Reading a nanobody interface on a DUF5615 protein

The surface covered by this nanobody was a patch of helices and neighboring strands on a DUF5615 domain-containing protein from Neopusillimonas. It mixed charged and polar side chains with small nonpolar areas.

Target sequence: MPEHKLFIDECLSPKLVQHAIKAGFYHTTCVRDRGLSGISDAKLAQLLAKENYILITHNSIDFRGHPPGSGGLYKHLAIHSGLICLNSELTISRAIMTELFSAALNKLIELPDLINHAMEVTLKADHTIEIMIYELSSHSDF

Starting nanobody: QVQLVESGGGLVQAEGSLRLSCLVSGDILRYYSVGWYRQAPGKQREFVARINFEDYTFYADSVRGRFTISKDNSKKTLYLQMGSLQPEDTAVYYCRLNDYRGYWGQGTQVTVSS

Computed backbone of the complex, before any changes:
């Protein structure tokens, strides 16, 4: 099984760190656990790319733009270990974010890596979960 | 692999009650969100209810207050208690694992006579 290093953004519950560890992602951490309080998104993106962490967030626009993939900090990285964006067409809640996080982990187990890709995990209005994976890097346009 | 087997469907009078069961393989209920969908003749499959692995529940507006979703992890069974049934609830009811792959059971028929 590929070893994936996960970094959970401050916008998500820190309880997700333990959830991921119990699911076998033993290198999971977050801003608080790394003592990185106050780090800018730009510095965070560069640090995570250097340390080979997959970023997981629900506040995704700064990292991958709007519409998804059109810009953001990750579009300017030549190489990174991946970005996972949790999205909902319904009202956002902690329970929904936890469900989307779990679905992302279940998909990630199937992948060797997420290098230079973004994964969009979306709760649709019909309560189904959709996953889309696409290239996102300074090379993704050609 | 993933198996979901529904049971408990049948014919029931309007205003009656019925309880559906879904037997699931493995430890699915401990780690995944699961739910119920239904499809009436000539209509698209629609969401009914789901329960996540932290026991939070979600209901379609059309069934809120009449239907109750629950699970028993030790029996590996998902339940749907349906009350105040109306002819519009007539459908095939499907158990579904709510992950990106969307595993479906084979369905159980519920028919509500007027």
């Amino acid at each position: 099984m590929p070893e994936h290093k996960l970094f959970i953004d401050e916008c998500l519950s820190p309880k997700l760190v333990q959830h991921a560890i119990k699911a076998g992602f033993y290198h999971t951490t977050c801003v608080r656990d790394r003592g990185l309080s106050g780090i800018s998104d730009a510095k965070l993106a560069q640090l995570l790319a250097k340390e080979n962490y997959i970023l997981i967030t629900h506040n995704s626009i700064d990292f991958r733009g709007h519409p998804p993939g059109s810009g953001g900090l990750y579009k300017h990285l030549a190489i990174h270990s991946g970005l996972i964006c949790l999205n909902s067409e319904l009202t956002i809640s902690r329970a929904i974010m936890t469900e989307l996080f779990s679905a992302a982990l279940n998909k990630l187990i199937e992948l060797p890596d997420l290098i230079n890709h973004a994964m969009e995990v979306t709760l649709k209005a019909d309560h189904t979960i959709e996953i889309m994976i696409y290239e996102l890097s300074s090379h993704s346009d050609f | 692999q993933v198996q979901l087997v529904e049971s408990g469907g049948g014919l029931v009078q309007a205003e009656g009650s019925l309880r559906l069961s879904c037997l699931v393989s493995g430890d699915i209920l401990r780690y995944y969100s699961v739910g119920w969908y239904r499809q009436a003749p000539g209509k698209q499959r629609e969401f009914v209810a789901r329960i996540n692995f932290e026991d939070y529940t979600f209901y379609a507006d059309s069934v809120r207050g009449r239907f109750t979703i629950s699970k028993d992890n030790s029996k590996k069974t998902l339940y749907l208690q349906m009350g105040s049934l109306q002819p519009e609830d007539t459908a095939v009811y499907y158990c579904r694992l709510n992950d990106y792959r969307g595993y479906w059971g084979q369905g159980t028929q519920v028919t509500v006579s007027s």

Residues are numbered sequentially along each chain, without an antibody numbering scheme. Every structure and outcome here was computed, and none was confirmed by experiment.

At the start, the binder's CDR1 and CDR2 lay along the target helix bearing A95, E99, S102 and N106, and its R50 formed a salt bridge with E99. Framework residues Y37 and F47 met the target's turn around H127, while CDR3 reached toward K107, E110 and I131. Each candidate was compared with the baseline, the best design up to that point.

The first candidate was D99->Y/Y100->M, in CDR3. Binder D99 grazed target I129, while Y100 lay against K107 and I131 and hydrogen-bonded to E110. The pair underperformed in silico. Neither new residue held a lasting contact, and the binder's R101 lost its salt bridge to E110. Methionine lacks tyrosine's ring and hydroxyl, which may have mattered, although either edit could have contributed.

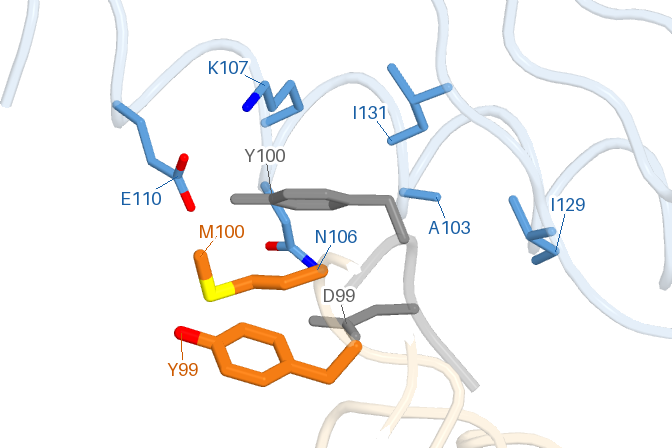
D99->Y/Y100->M near target K107, E110, I129 and I131, with old side chains gray, new ones orange and target residues blue. Throughout, dashed lines are the polar contacts of just the one model drawn; the text counts only contacts that most of the models share.

F58->Q/Y100->F altered the CDR2 ring resting on target I96 and the tyrosine bonded to target E110. This candidate underperformed by a wide margin, and no reliable pose emerged. Losing a nonpolar contact and a hydrogen bond donor together was a plausible cause.

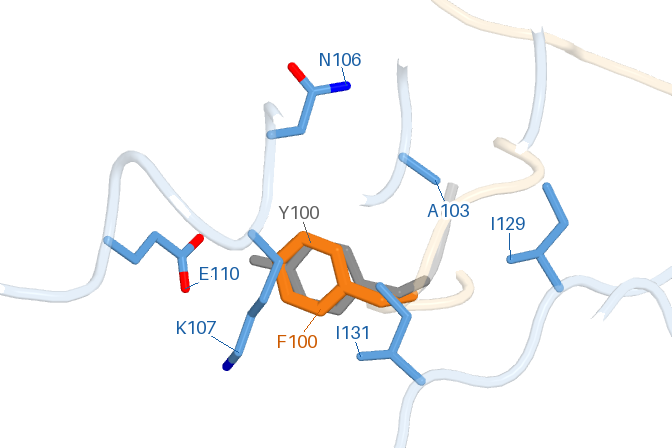
Y100->F beside target K107, E110 and I131.

In S33->N/D99->V, the CDR1 serine had hydrogen-bonded to target E99, and the aspartate had only brushed I129. The result was severe underperformance in silico. The model could not place the binder with confidence, leaving it unclear whether the longer asparagine or the branched valine was responsible.

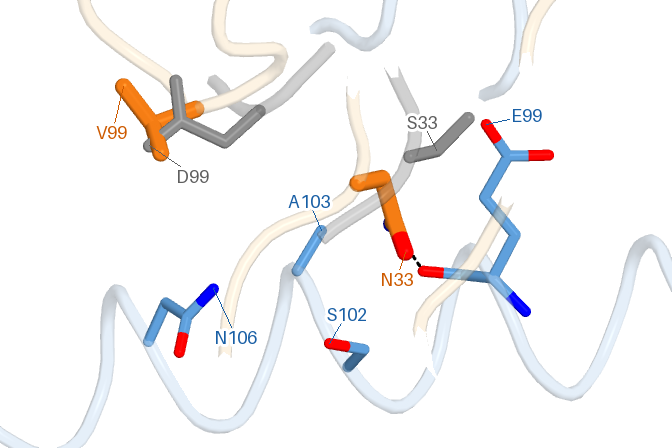
S33->N/D99->V near target E99, S102, A103 and N106.

Next came E54->Y/Y56->L in CDR2, where E54 skimmed target T98 and Y56 rested on A95. It underperformed heavily. With no dependable pose to inspect, contacts offered no explanation.

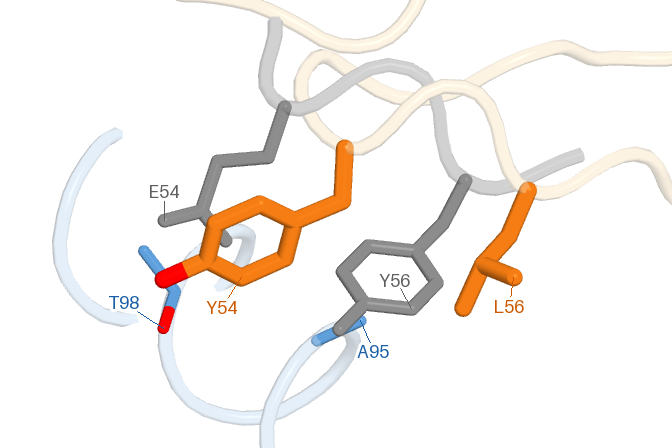
E54->Y/Y56->L beside target A95 and T98.

Y31->F removed the hydroxyl from a CDR1 ring that scarcely reached target S102. In silico, it matched the baseline and was not kept. Phenylalanine made the same marginal contact, suggesting that the hydroxyl did little in this pose.

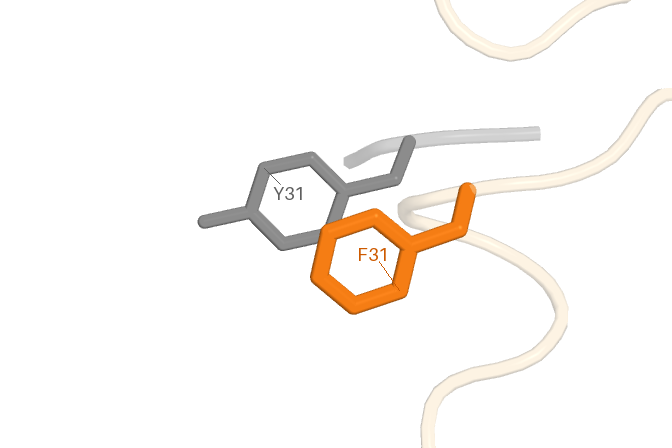
Y31->F, with no target residue near enough to be drawn.

Y56->F made the same chemical change in the binder ring lying on target A95. Performance was essentially unchanged, and the tyrosine stayed. The new ring still covered A95, whose methyl side chain has no use for a hydrogen bond partner.

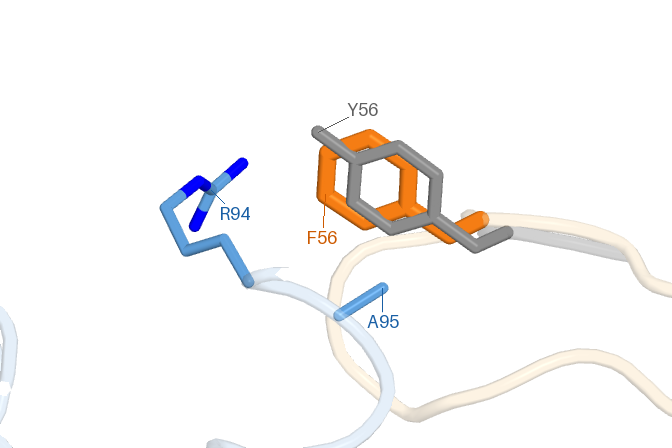
Y56->F beside target R94 and A95.

The CDR3 edit N98->F replaced an amide that hydrogen-bonded to the backbone of target H127. This candidate underperformed the baseline. The ring touched E99, L123, H127 and I129, but the hydrogen bond was gone. Broader packing apparently did not make up for leaving a backbone group without its polar partner.

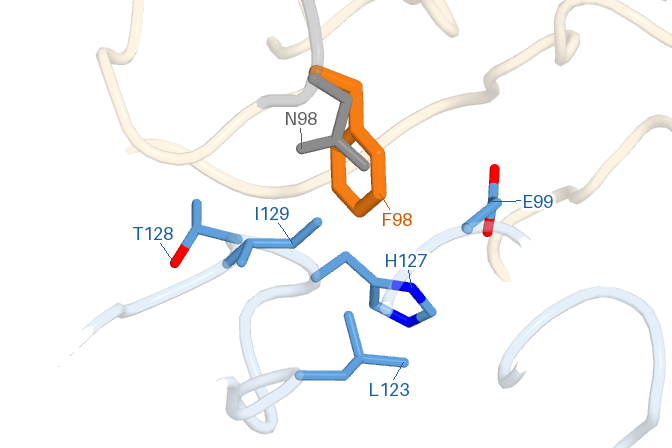
N98->F among target E99, L123, H127, T128 and I129.

N52->Y enlarged a CDR2 residue that sat against target E99. It underperformed in silico. The tyrosine hydrogen-bonded to H19 and S102 and leaned on T98, E99 and S102. However, binder F53 lost its packing on T98 and S102, and Y37 lost its bond to the D126 backbone. The new ring seemed to gain contacts at its neighbor's expense.

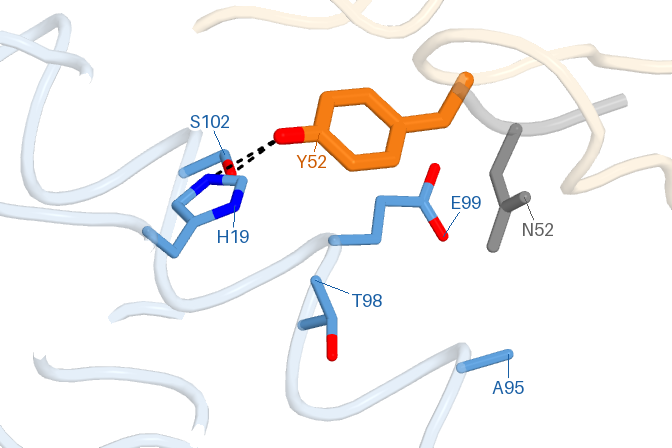
N52->Y near target H19, T98, E99 and S102.

N52->R put a positive charge in place of that same asparagine beside target E99. The candidate underperformed drastically and yielded no trustworthy pose. Although arginine could complement the glutamate, binder R50 already did so, and another long cation may have crowded the site.

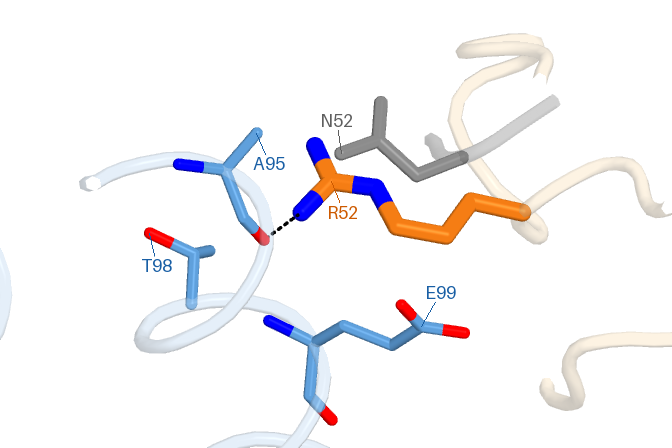
N52->R beside target A95, T98 and E99.

With Y32->E, an acid replaced the CDR1 ring that leaned on target N106. This candidate outperformed the starting design in silico and became the baseline. E32 hydrogen-bonded to N106, and binder Y56 gained a hydrogen bond to R94, although the bridge from R101 to E110 disappeared. A carboxylate can accept a bond from an asparagine amide, but removing the ring may also have let the loop settle differently.

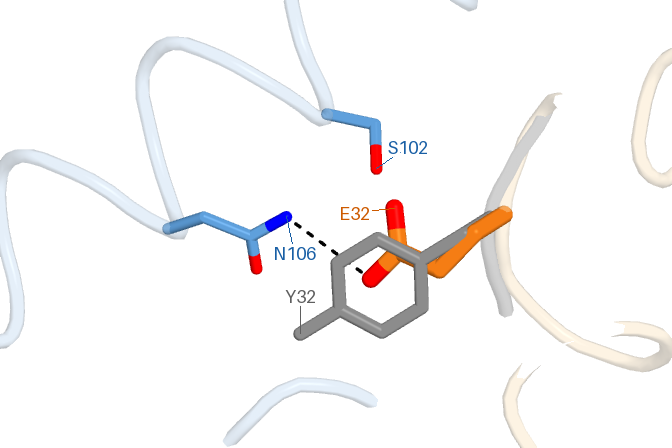
Y32->E beside target S102 and N106.

F58->V/R101->V was built on that design, in which F58 touched target I96 and H127 and R101 only grazed N106. It underperformed badly, with no credible pose. Given how little R101 touched, the loss of the ring was the likelier cause, though the pairing could not establish that.

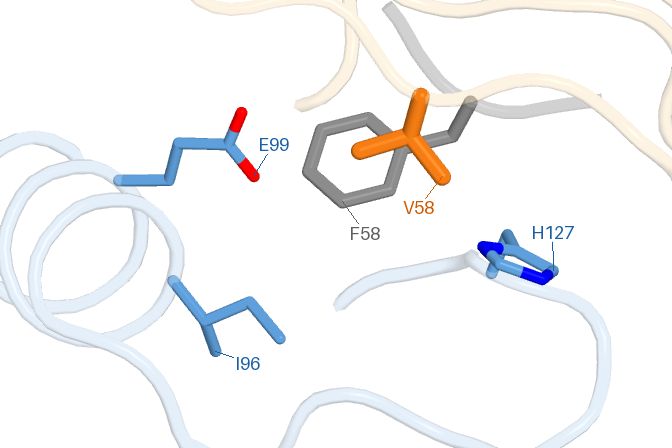
F58->V near target I96, E99 and H127.

E54->D shortened a binder acid that now formed a salt bridge with target R94. The candidate ran level with the baseline and was set aside. Aspartate lost the bridge and merely brushed T98, so that ion pair probably contributed little.

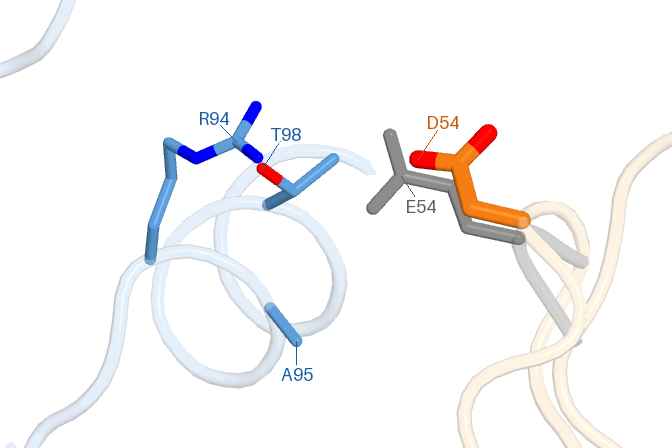
E54->D near target R94, A95 and T98.

Y31->F/F58->L changed the tyrosine at the edge of target S102 and the ring against I96 and H127. In silico, it underperformed by a large margin. F31 reached A23, but L58 found no stable contact, and binder N98 lost its bond to the H127 backbone. Leucine, though nonpolar, may have been unable to span the space the flat ring had filled.

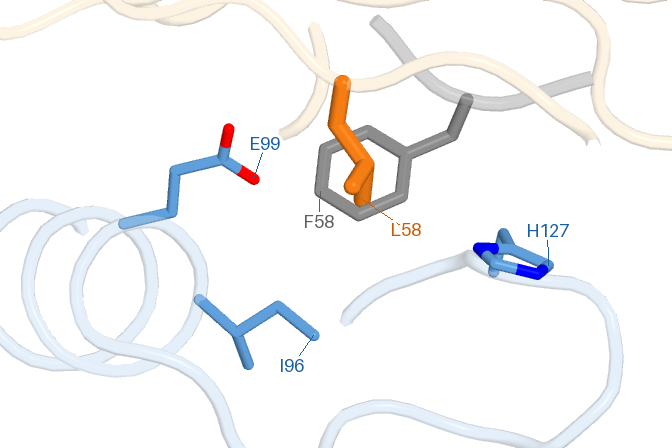
F58->L near target I96, E99 and H127.

F53->W enlarged the CDR2 ring lying across target H19, T98, E99 and S102. It neither outperformed nor underperformed, so F53 remained. Tryptophan covered the same residues, while binder E54 and Y56 lost their bonds to R94. The site seemed to tolerate a larger ring without rewarding it.

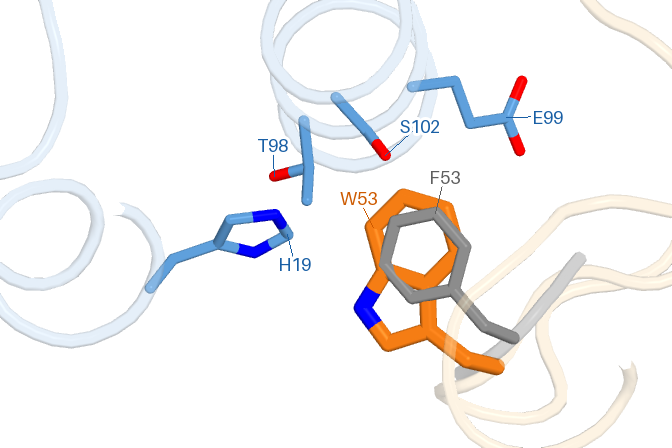
F53->W against target H19, T98, E99 and S102.

R50->N removed the CDR2 arginine that paired with target E99 and both hydrogen-bonded to and lay against H127. Marked underperformance followed, and the binder's placement became uncertain. Short, neutral asparagine presumably could not link the target's helix and turn as arginine had.

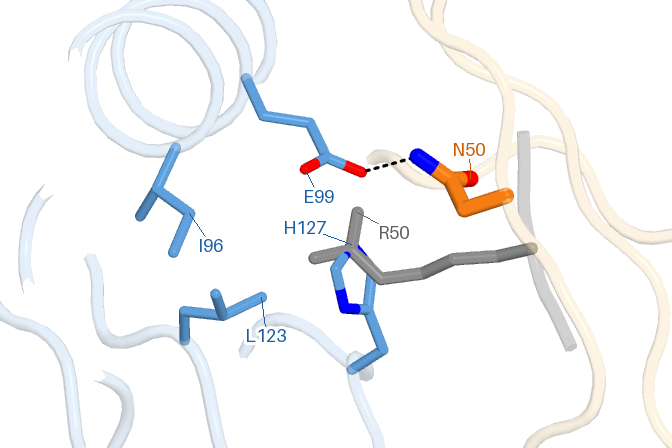
R50->N near target I96, E99, L123 and H127.

Y31->F was then tried alone on the baseline carrying E32, where the tyrosine still hardly touched target S102. It outperformed in silico and was carried forward. F31 nestled among H19, A23, S102, L105 and N106. Binder L29 also reached N106, and R30 hydrogen-bonded to the backbone of K22 and A23, while E32 lost its bond to N106 and E54 its bridge to R94.

The partly nonpolar hollow probably suited a ring with no hydroxyl to bury. Since the same edit had been neutral beside Y32, its benefit appeared to depend on the neighboring residue. This result also singled out F58->L as the damaging half of the earlier pair.

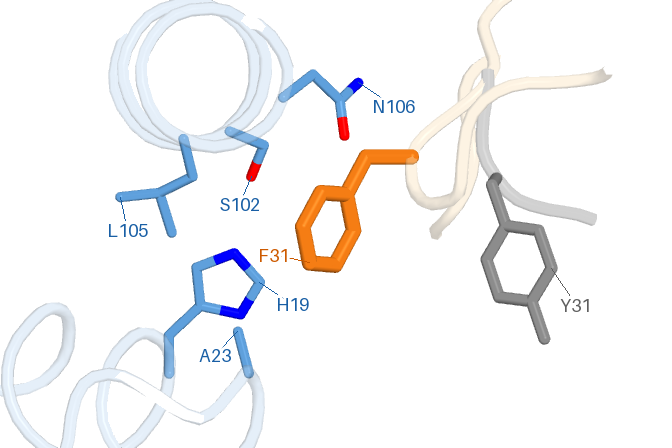
Y31->F among target H19, A23, S102, L105 and N106, with the earlier binder superimposed on the new pose.

E32->W changed a binder residue that by now had no persistent target contact. The candidate performed on a par with the baseline, and E32 stayed. Tryptophan made no lasting contact either, suggesting that this position had little direct role once F31 was seated.

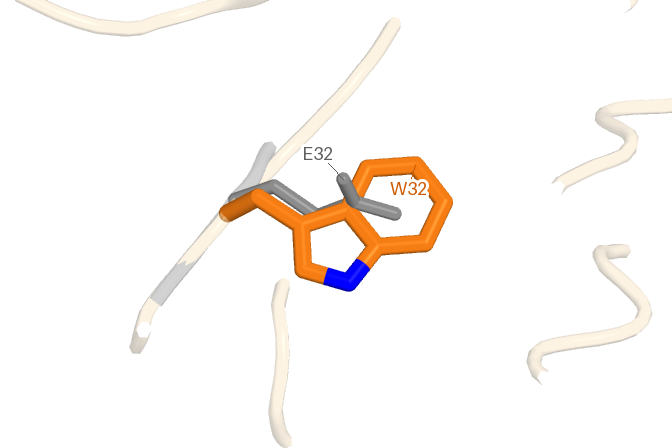
E32->W, with no target residue within drawing range.

N52->T/Y56->V placed compact, branched side chains where the binder's asparagine met target E99 and its tyrosine met A95. The pair outperformed the baseline in silico and was kept. T52 still touched E99, and V56 still touched A95. Smaller residues may have fitted the helix more easily, but the unchanged partners did not explain the gain, and neither edit could be credited alone.

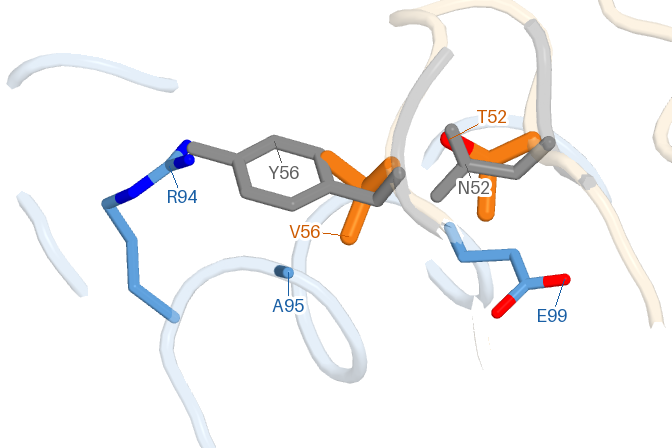
N52->T/Y56->V beside target R94, A95 and E99.

That candidate was the best overall. Carrying Y31->F/Y32->E/N52->T/Y56->V, it far outperformed the starting nanobody in silico, and its interface was predicted with confidence.

Final nanobody: QVQLVESGGGLVQAEGSLRLSCLVSGDILRFESVGWYRQAPGKQREFVARITFEDVTFYADSVRGRFTISKDNSKKTLYLQMGSLQPEDTAVYYCRLNDYRGYWGQGTQVTVSS

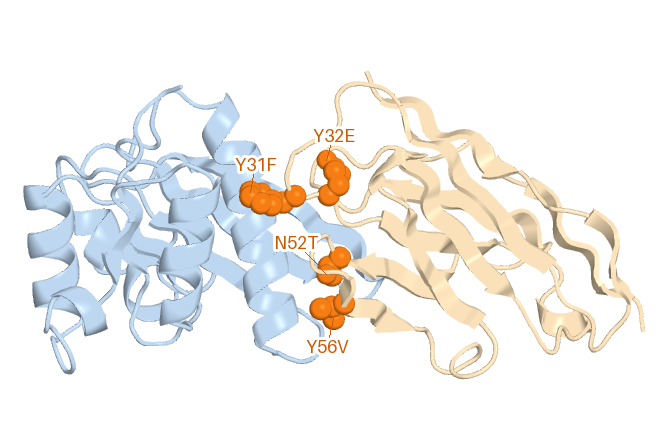
The final complex, with the target pale blue, the binder pale orange and side chains differing from the start as orange spheres.

For this target, the predictions favored a binder anchored around E99 and H127. That meant a long, positive R50 reaching both, an aromatic F58 on I96, and a small polar N98 bonding to the target backbone. Binder S33 also bonded to E99 and Y100 to E110, though both were changed only in pairs, so the case for them was weaker. Framework Y37 and F47 contacted the turn but were never varied.

Toward the target's H19, A23 and L105, the predictions favored phenylalanine at binder position 31, a benefit seen after Y32 had become glutamate. They also favored compact T52 and V56 together, and accepted either phenylalanine or tryptophan at 53. Position 32 seemed permissive once F31 was in place, and the salt bridge from binder E54 to target R94 appeared optional. The changes to avoid were tyrosine or arginine at 52, a short neutral residue at 50, loss of the ring at 58, and trading the backbone hydrogen bond at 98 for nonpolar bulk.